Mutating a minibinder against a Nocardioides protein

The target is the mycothiol-dependent maleylpyruvate isomerase metal-binding domain-containing protein from Nocardioides.

Target sequence: MSQPIVTLSRALDQASDVLATVHADDLDKPTPCGDWSVRDLAAHLAVGPARFLQMSRGEEVDWSSDARVPDGTWATTFRAGADDLIHHWHGEPADKAAGAGWQTAEVAVHTWDLARALGRDSDLDDEVAEAGLAFLTGALTEDNRGSVFAPPVSVPDDASPYDRLAAFAGRDPRA

Starting binder sequence: MVEFLRRELEKAVKAYKKKKNPPPVTQLLIMIIAAYIQQSDDPEDKKELQEIITEAQREIDEN

Predicted structure:
Amino acid sequence: MSQPIVTLSRALDQASDVLATVHADDLDKPTPCGDWSVRDLAAHLAVGPARFLQMSRGEEVDWSSDARVPDGTWATTFRAGADDLIHHWHGEPADKAAGAGWQTAEVAVHTWDLARALGRDSDLDDEVAEAGLAFLTGALTEDNRGSVFAPPVSVPDDASPYDRLAAFAGRDPRA
Amino acid sequence: MVEFLRRELEKAVKAYKKKKNPPPVTQLLIMIIAAYIQQSDDPEDKKELQEIITEAQREIDEN
């Protein structure tokens, strides 16, 4: 298994673990992700791997599928999609594995958003964050950010990799 | 793949402007297109993909 796929697998496992901690009392809490509540973010994250697979295959993506995720089923939904996504990558040539990078970055950032909203962001995987940041640094040029992405936030020189990822993604890890 | 990504981002932006598609969906598609720019060996594809992002950002700013 190539290193980008190993890193993606770790990002998926981490996200699944955080999703499994969401309780009914959390659902209306705000998140760092715009106007989204924990319920909104959990549903988006839960269907993410299935959407990543559709995108990787050039298939029509169902952008309404998060509305159909029943409360409390996020981790199960996520895990099923993640297993299919990893099977897809195992079947791809190794020179395509760099294409997993955006999937790692997307999962890593939203895992932080969710973990932060739940007060559980202290033990996230820094190697996943390093991979996500490497992708975003190349991808989110000033032009590509535009008005859709919040500008990067400054962090101290000794900030953890996950704090650096969150800050580059426009979140304030000290807020 | 370029035309597929163009269509997906255009759909996402239209839905966003109608308040039916939240910003993270559009953000995801921009990240995906940026990934294809980085991976492509074809300068024309890189140019077209960059123009797709630029047009989407302009459309969003216009309301």

Every structure and outcome here is a computed prediction, with no binding measured.

Q: What happens when the starting binder, the first baseline, changes phenylalanine 4 to tryptophan and valine 25 to serine?

A: The predicted effect is strongly negative. In the binder's first helix, Phe4 rests against target Met55, Gly58 and Glu59; the bulkier Trp4 keeps Met55 but trades the others for Val61. In the second helix, Ser25 still meets target Trp63, though a small polar group probably suits that ring less well than valine.

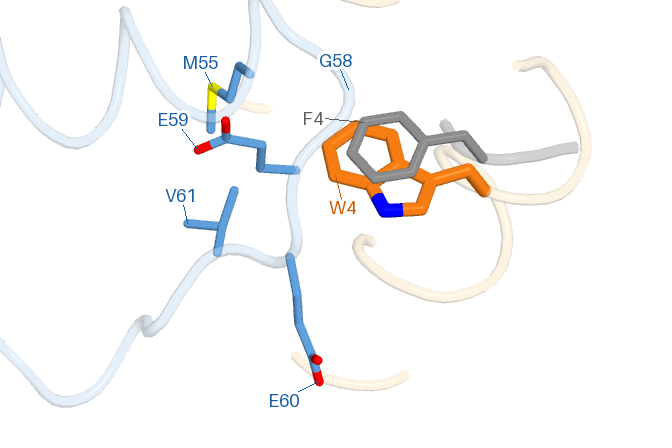
Phenylalanine 4 (gray) to tryptophan (orange), with target Met55, Gly58, Glu59 and Val61 in blue. Throughout, dashed lines are the polar contacts of just the one model drawn; only those that persist from model to model count as bonds in the text.

Q: How about valine 25 to tyrosine with isoleucine 30 to valine?

A: This design has a negative predicted effect. Tyr25 keeps target Trp63, reaches Trp36 and hydrogen-bonds to Asp66. However, the shorter Val30 loses target Asn144, and binder Met31 leaves target Phe149, so lost packing may outweigh the gains.

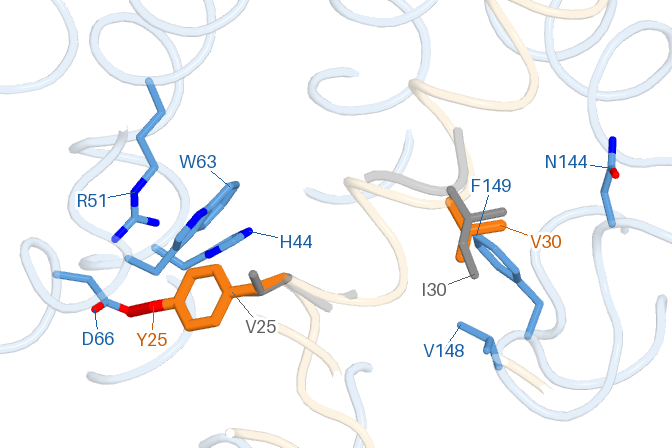
Valine 25 to tyrosine and isoleucine 30 to valine, with target Trp63, Asp66, Asn144 and Phe149.

Q: What follows from methionine 1 to phenylalanine and glutamine 57 to phenylalanine?

A: The prediction is strongly negative. Position 1 only grazes the target either way. In the third helix, Gln57 hydrogen-bonds to the backbone of target Asn144 and Arg145. Phe57 lies along that stretch, but its ring cannot make those bonds, a plausible cost.

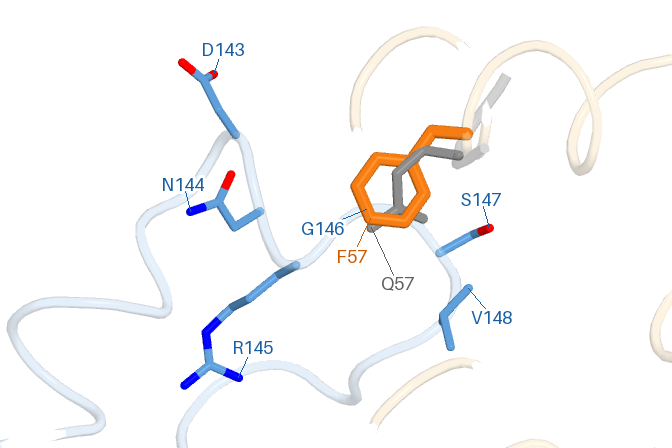
Glutamine 57 to phenylalanine, beside target Asn144, Arg145 and Val148.

Q: What do methionine 31 to leucine and alanine 35 to serine do?

A: Their predicted effect is positive, and both enter the baseline. On the second helix, Leu31 keeps methionine's contacts with target Phe135, Leu136 and Phe149 while exchanging Glu106 for Leu140, suggesting that a branched side chain fits this hydrophobic patch. Ser35 touches target Trp102 and Phe135 as alanine does. Either mutation could be responsible.

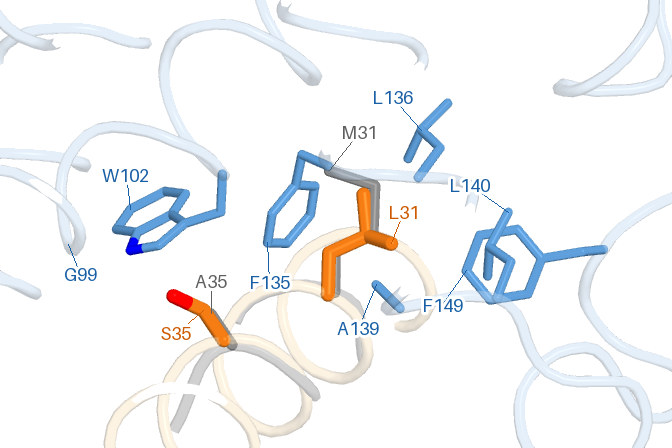
Methionine 31 to leucine and alanine 35 to serine, among target Trp102, Phe135, Leu136 and Leu140.

Q: How does this baseline respond to glutamine 27 to isoleucine and glutamine 39 to tyrosine?

A: The predicted effect is large and negative. Ile27 stays against target Val148 and Phe149 but lacks the amide that bonds to the Val148 backbone, which may explain the decline. Tyr39, like the glutamine it replaces, touches target Ala98.

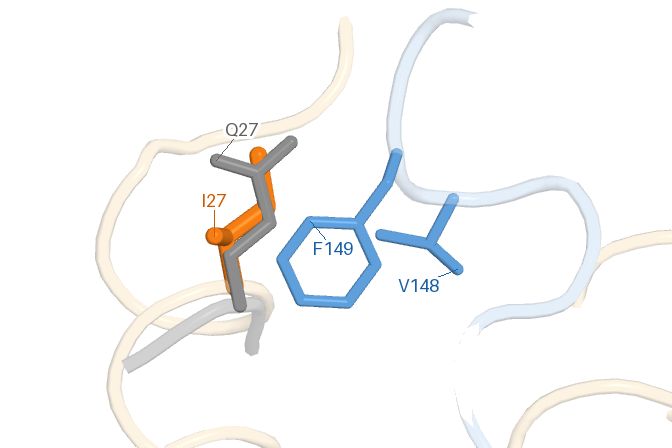
Glutamine 27 to isoleucine, beside target Val148 and Phe149.

Q: What about glutamate 8 to glutamine with isoleucine 30 to alanine?

A: The pair is strongly negative in the prediction. Gln8 removes a like charge near target Glu60 and adds hydrogen bonds to that residue and the Val61 backbone. Meanwhile, Ala30 swaps target Phe149 for Val148, and binder Leu29 and Leu31 lose target Met55 and Leu136, respectively. Second-helix packing may matter more than the added bonds.

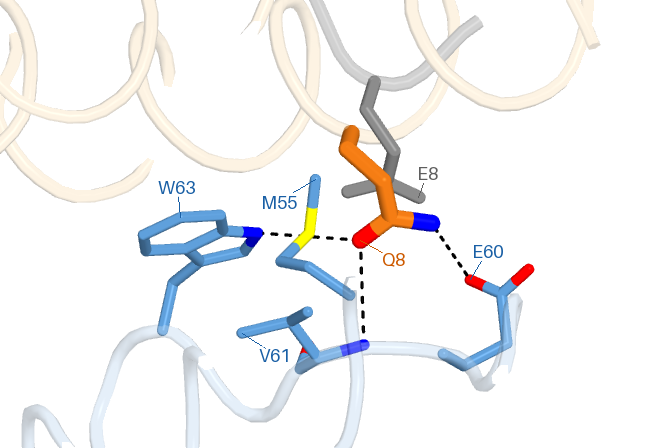
Glutamate 8 to glutamine, with target Met55, Glu60, Val61 and Trp63.

Q: How do threonine 26 to asparagine and isoleucine 53 to methionine fare?

A: A strongly negative effect is predicted. The local contacts do not explain it: position 26 still skims target Val148, and position 53 still meets Asn144. The binder shifts as a whole, however, and its Gln27 loses the bond to the target's Val148 backbone.

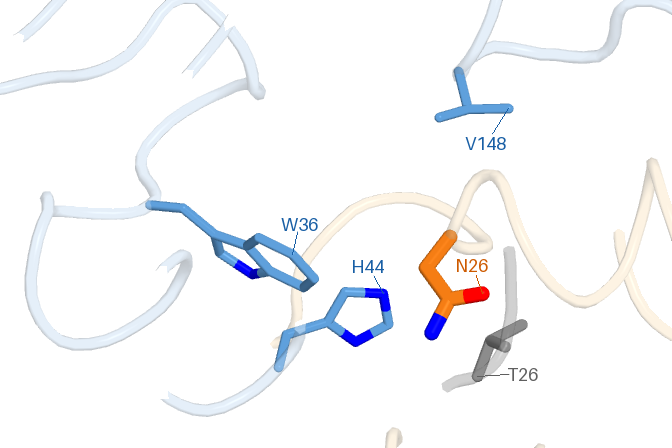
Threonine 26 to asparagine near target Trp36, His44 and Val148, with the old binder laid onto the new pose.

Q: What if glutamate 8 to glutamine comes with isoleucine 53 to valine?

A: The predicted effect is again strongly negative. Gln8 bonds to target Glu60 and the Val61 backbone, while the shorter Val53 nearly loses Asn144. Binder Gln27 gives up its bond to target Val148, and binder Leu29 and Leu31 lose packing, so first-helix gains may come at the second helix's expense.

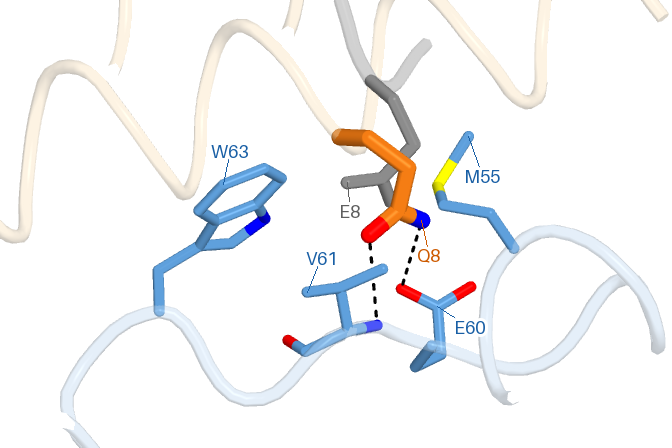
Glutamate 8 to glutamine, facing target Glu60, Val61 and Trp63.

Q: What results from glutamine 39 to leucine and glutamine 57 to tryptophan?

A: The predicted effect is about neutral, and the baseline stays. Leu39 preserves the contact with target Ala98. Trp57 spreads over the target from Asn144 to Phe149 and, unlike phenylalanine, keeps a hydrogen bond to the Asn144 backbone. That may be why this ring is tolerated.

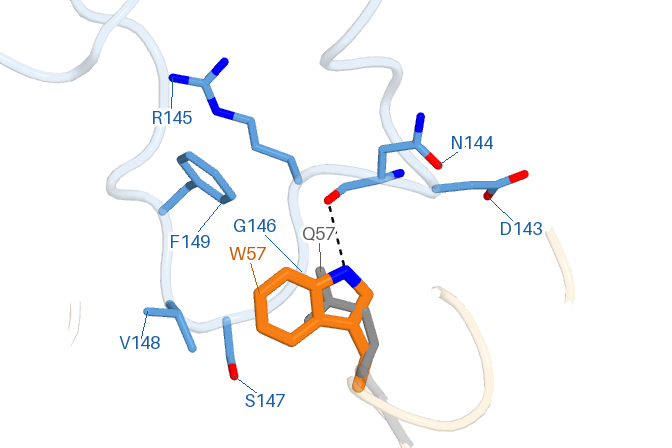
Glutamine 57 to tryptophan, along target Asp143 through Phe149.

Q: How about leucine 28 to glutamate with glutamine 57 to asparagine?

A: The prediction is positive, and both mutations carry forward. Glu28 retains leucine's contacts with target Trp63, Trp102 and Glu106 and adds a salt bridge to Arg51, which may offset the like charge of Glu106. The shorter Asn57 bonds to the target backbone at Asp143 and Asn144 instead of Asn144 and Arg145. Their contributions cannot be separated.

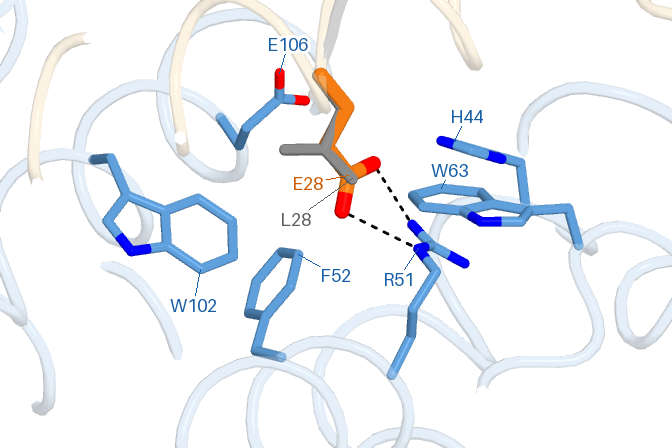
Leucine 28 to glutamate, among target Arg51, Trp63, Trp102 and Glu106.

Q: What do leucine 29 to methionine and isoleucine 60 to valine do to this baseline?

A: They have a negative predicted effect. Met29 touches target Met55 and Trp63 just as leucine does. Val60 gains firmer contact with target Val148, while binder Tyr16 loses it. These small changes offer no clear explanation.

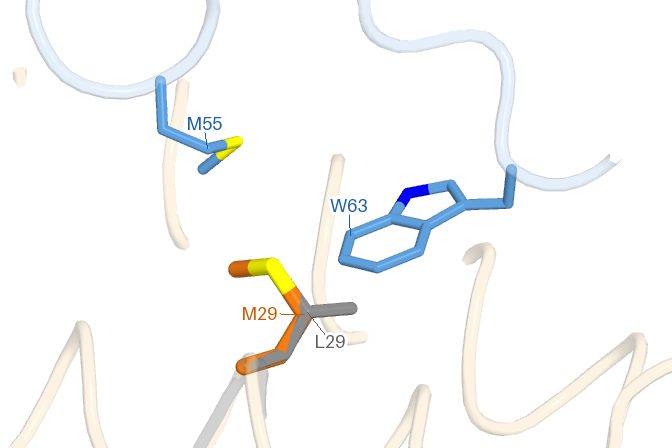
Leucine 29 to methionine, beside target Met55 and Trp63.

Q: What comes of glutamate 8 to glutamine with glutamine 38 to methionine?

A: The predicted effect is strongly negative. Both positions go from glancing to closer contact: Gln8 bonds to target Glu60, Val61 and Trp63, and Met38 lies against Phe135, Gly138 and Ala139. Yet binder Glu28 loses target Trp63, and binder Gln39 loses its bond to the target's Gly99 backbone. The new contacts may displace more useful ones.

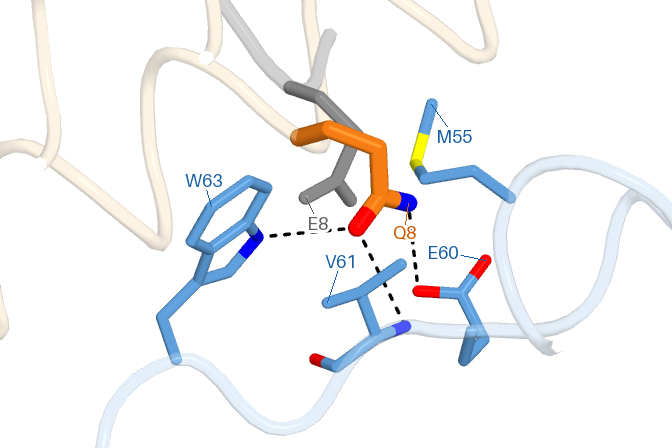
Glutamate 8 to glutamine, near target Glu60, Val61 and Trp63.

Q: How does a design with valine 25 to histidine and leucine 31 to aspartate compare?

A: Its predicted effect is large and negative. His25 keeps target Trp63 and adds a hydrogen bond to His44. Asp31 loses target Leu136 and Leu140 and sits near the negatively charged Glu106. Placing a carboxylate in a hydrophobic patch beside another acid is probably costly.

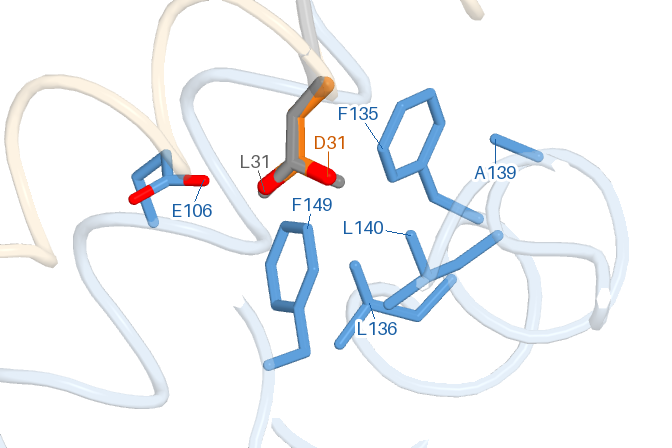
Leucine 31 to aspartate, among target Glu106, Phe135, Leu136, Leu140 and Phe149.

Q: What about threonine 26 to serine and serine 35 to alanine?

A: The prediction comes out strongly negative. Without threonine's methyl group, Ser26 only brushes target Val148, and neighbouring binder Gln27 loses its bond to that residue's backbone. Ala35 keeps target Trp102 and Phe135, so its contacts reveal no cost, although the missing hydroxyl could contribute.

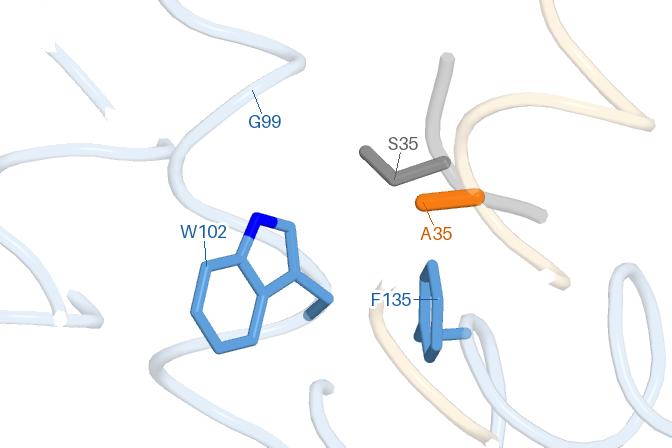
Serine 35 to alanine, with target Gly99, Trp102 and Phe135.

Q: What follows from isoleucine 32 to alanine and tyrosine 36 to glutamate?

A: Essentially no change is predicted, and neither mutation is kept. Ala32 holds target Trp102 but loses Met55, which binder Glu28 now touches, perhaps compensating. Tyr36 only skirts target Met55 and Ser56, so little seems lost when Glu36 makes no lasting contact.

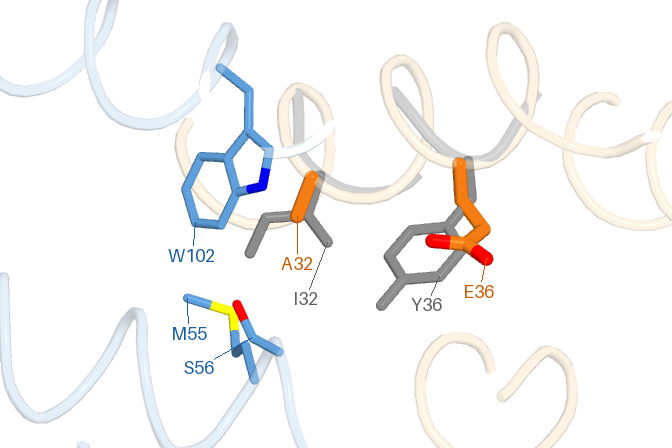
Isoleucine 32 to alanine and tyrosine 36 to glutamate, with target Met55, Ser56 and Trp102.

Q: How do leucine 5 to lysine and glutamate 8 to tyrosine fare?

A: Together they have a strongly negative predicted effect. Position 5 remains at the fringe of target Met55. Tyr8 leans on and hydrogen-bonds to target Trp63, which glutamate scarcely reaches in the baseline. Binder Phe4 and Pro22 lose target Met55 and Trp36, respectively, suggesting an unfavorable rearrangement.

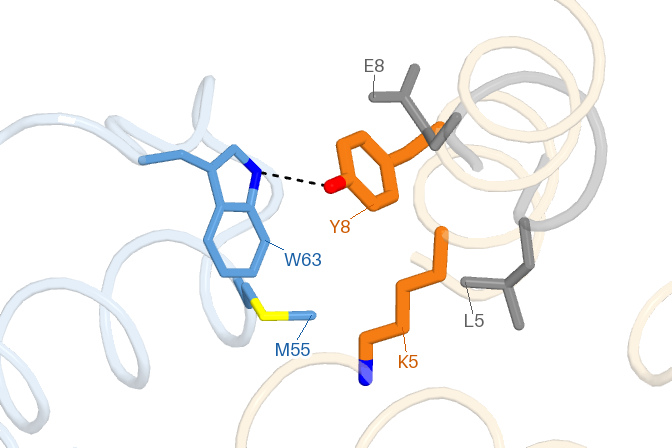
Leucine 5 to lysine and glutamate 8 to tyrosine near target Met55 and Trp63, with the old binder laid onto the new pose.

Q: What happens with leucine 5 to phenylalanine and serine 35 to leucine?

A: The predicted effect is strongly negative. Phe5 loses even leucine's faint contact with target Met55. Leu35 keeps target Trp102 and Phe135 and adds Ala105, Glu106, Leu136 and Ala139, while binder Phe4 leaves target Gly58 and Glu59. The bulk at position 35 may wedge the binder out of place.

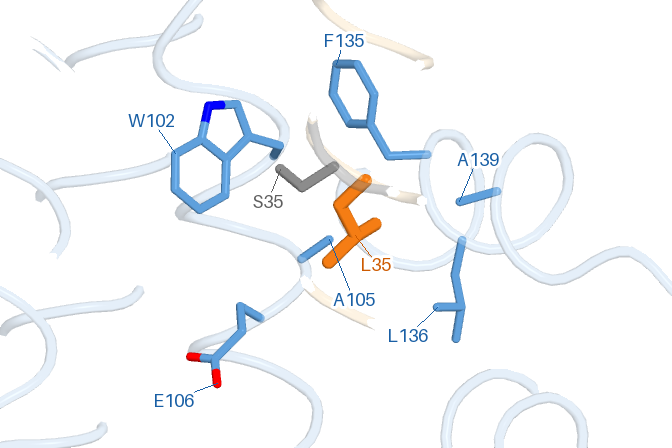
Serine 35 to leucine among target Trp102, Glu106 and Phe135, with the old binder laid onto the new pose.

Q: What do isoleucine 32 to tryptophan and glutamine 39 to threonine do?

A: Their predicted effect is roughly neutral, leaving the baseline unchanged. Trp32 meets target Met55 and Trp102 as isoleucine does, suggesting room for varied sizes. Thr39 trades a hydrogen bond to the target's Gly99 backbone for contact with Ala98.

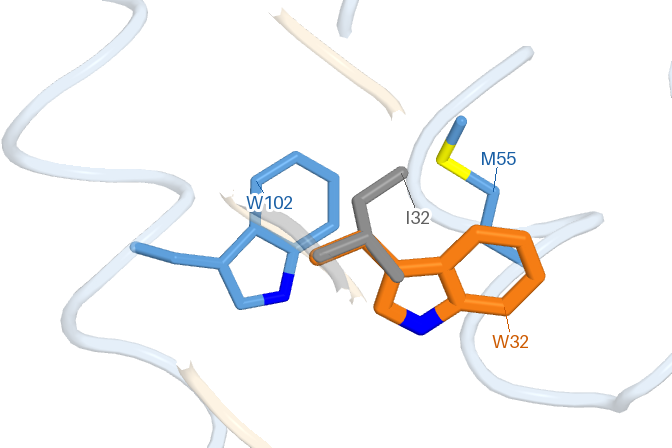
Isoleucine 32 to tryptophan, beside target Met55 and Trp102.

The best design carries leucine 28 to glutamate, methionine 31 to leucine, alanine 35 to serine and glutamine 57 to asparagine. Relative to the start, the predicted effect is strongly positive, and the interface is modelled with confidence.

Final binder sequence: MVEFLRRELEKAVKAYKKKKNPPPVTQELILIIASYIQQSDDPEDKKELQEIITEANREIDEN

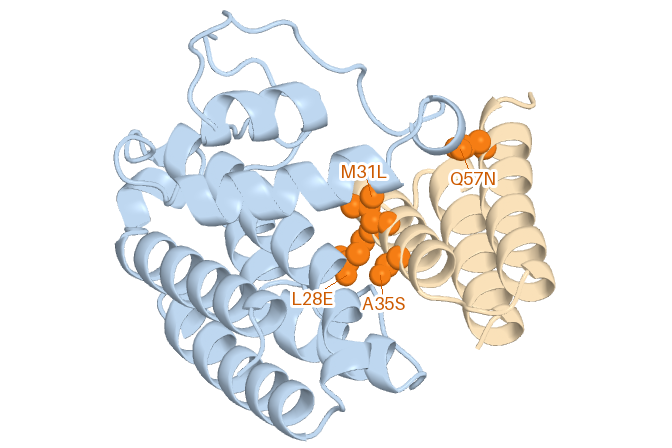
The final complex, with the target pale blue, the binder pale orange and the side chains that differ from the start as orange spheres.

The predictions favor an interface carried by the binder's second helix, though paired mutations make each preference an inference. Hydrophobic Leu31 suits target Phe135, Leu136, Leu140 and Phe149, small Ser35 fits against target Trp102, and acidic Glu28 pairs with target Arg51. Around them, the favored designs keep aliphatic Val25, Leu29 and Ile30, along with Thr26. On the flanking helices, they keep Phe4 against target Met55 and Ile53 against target Asn144. They also offer hydrogen bonds to the target's backbone, from the binder's Gln27 to Val148 and from its Asn57 to Asp143 and Asn144.

Binder positions 32 and 36 appear tolerant. The predictions disfavor designs with a charge at 31, bulk at 35, or side chains unable to hydrogen-bond at 27 or 57. They also argue against gaining contacts at position 8 while established ones elsewhere are lost.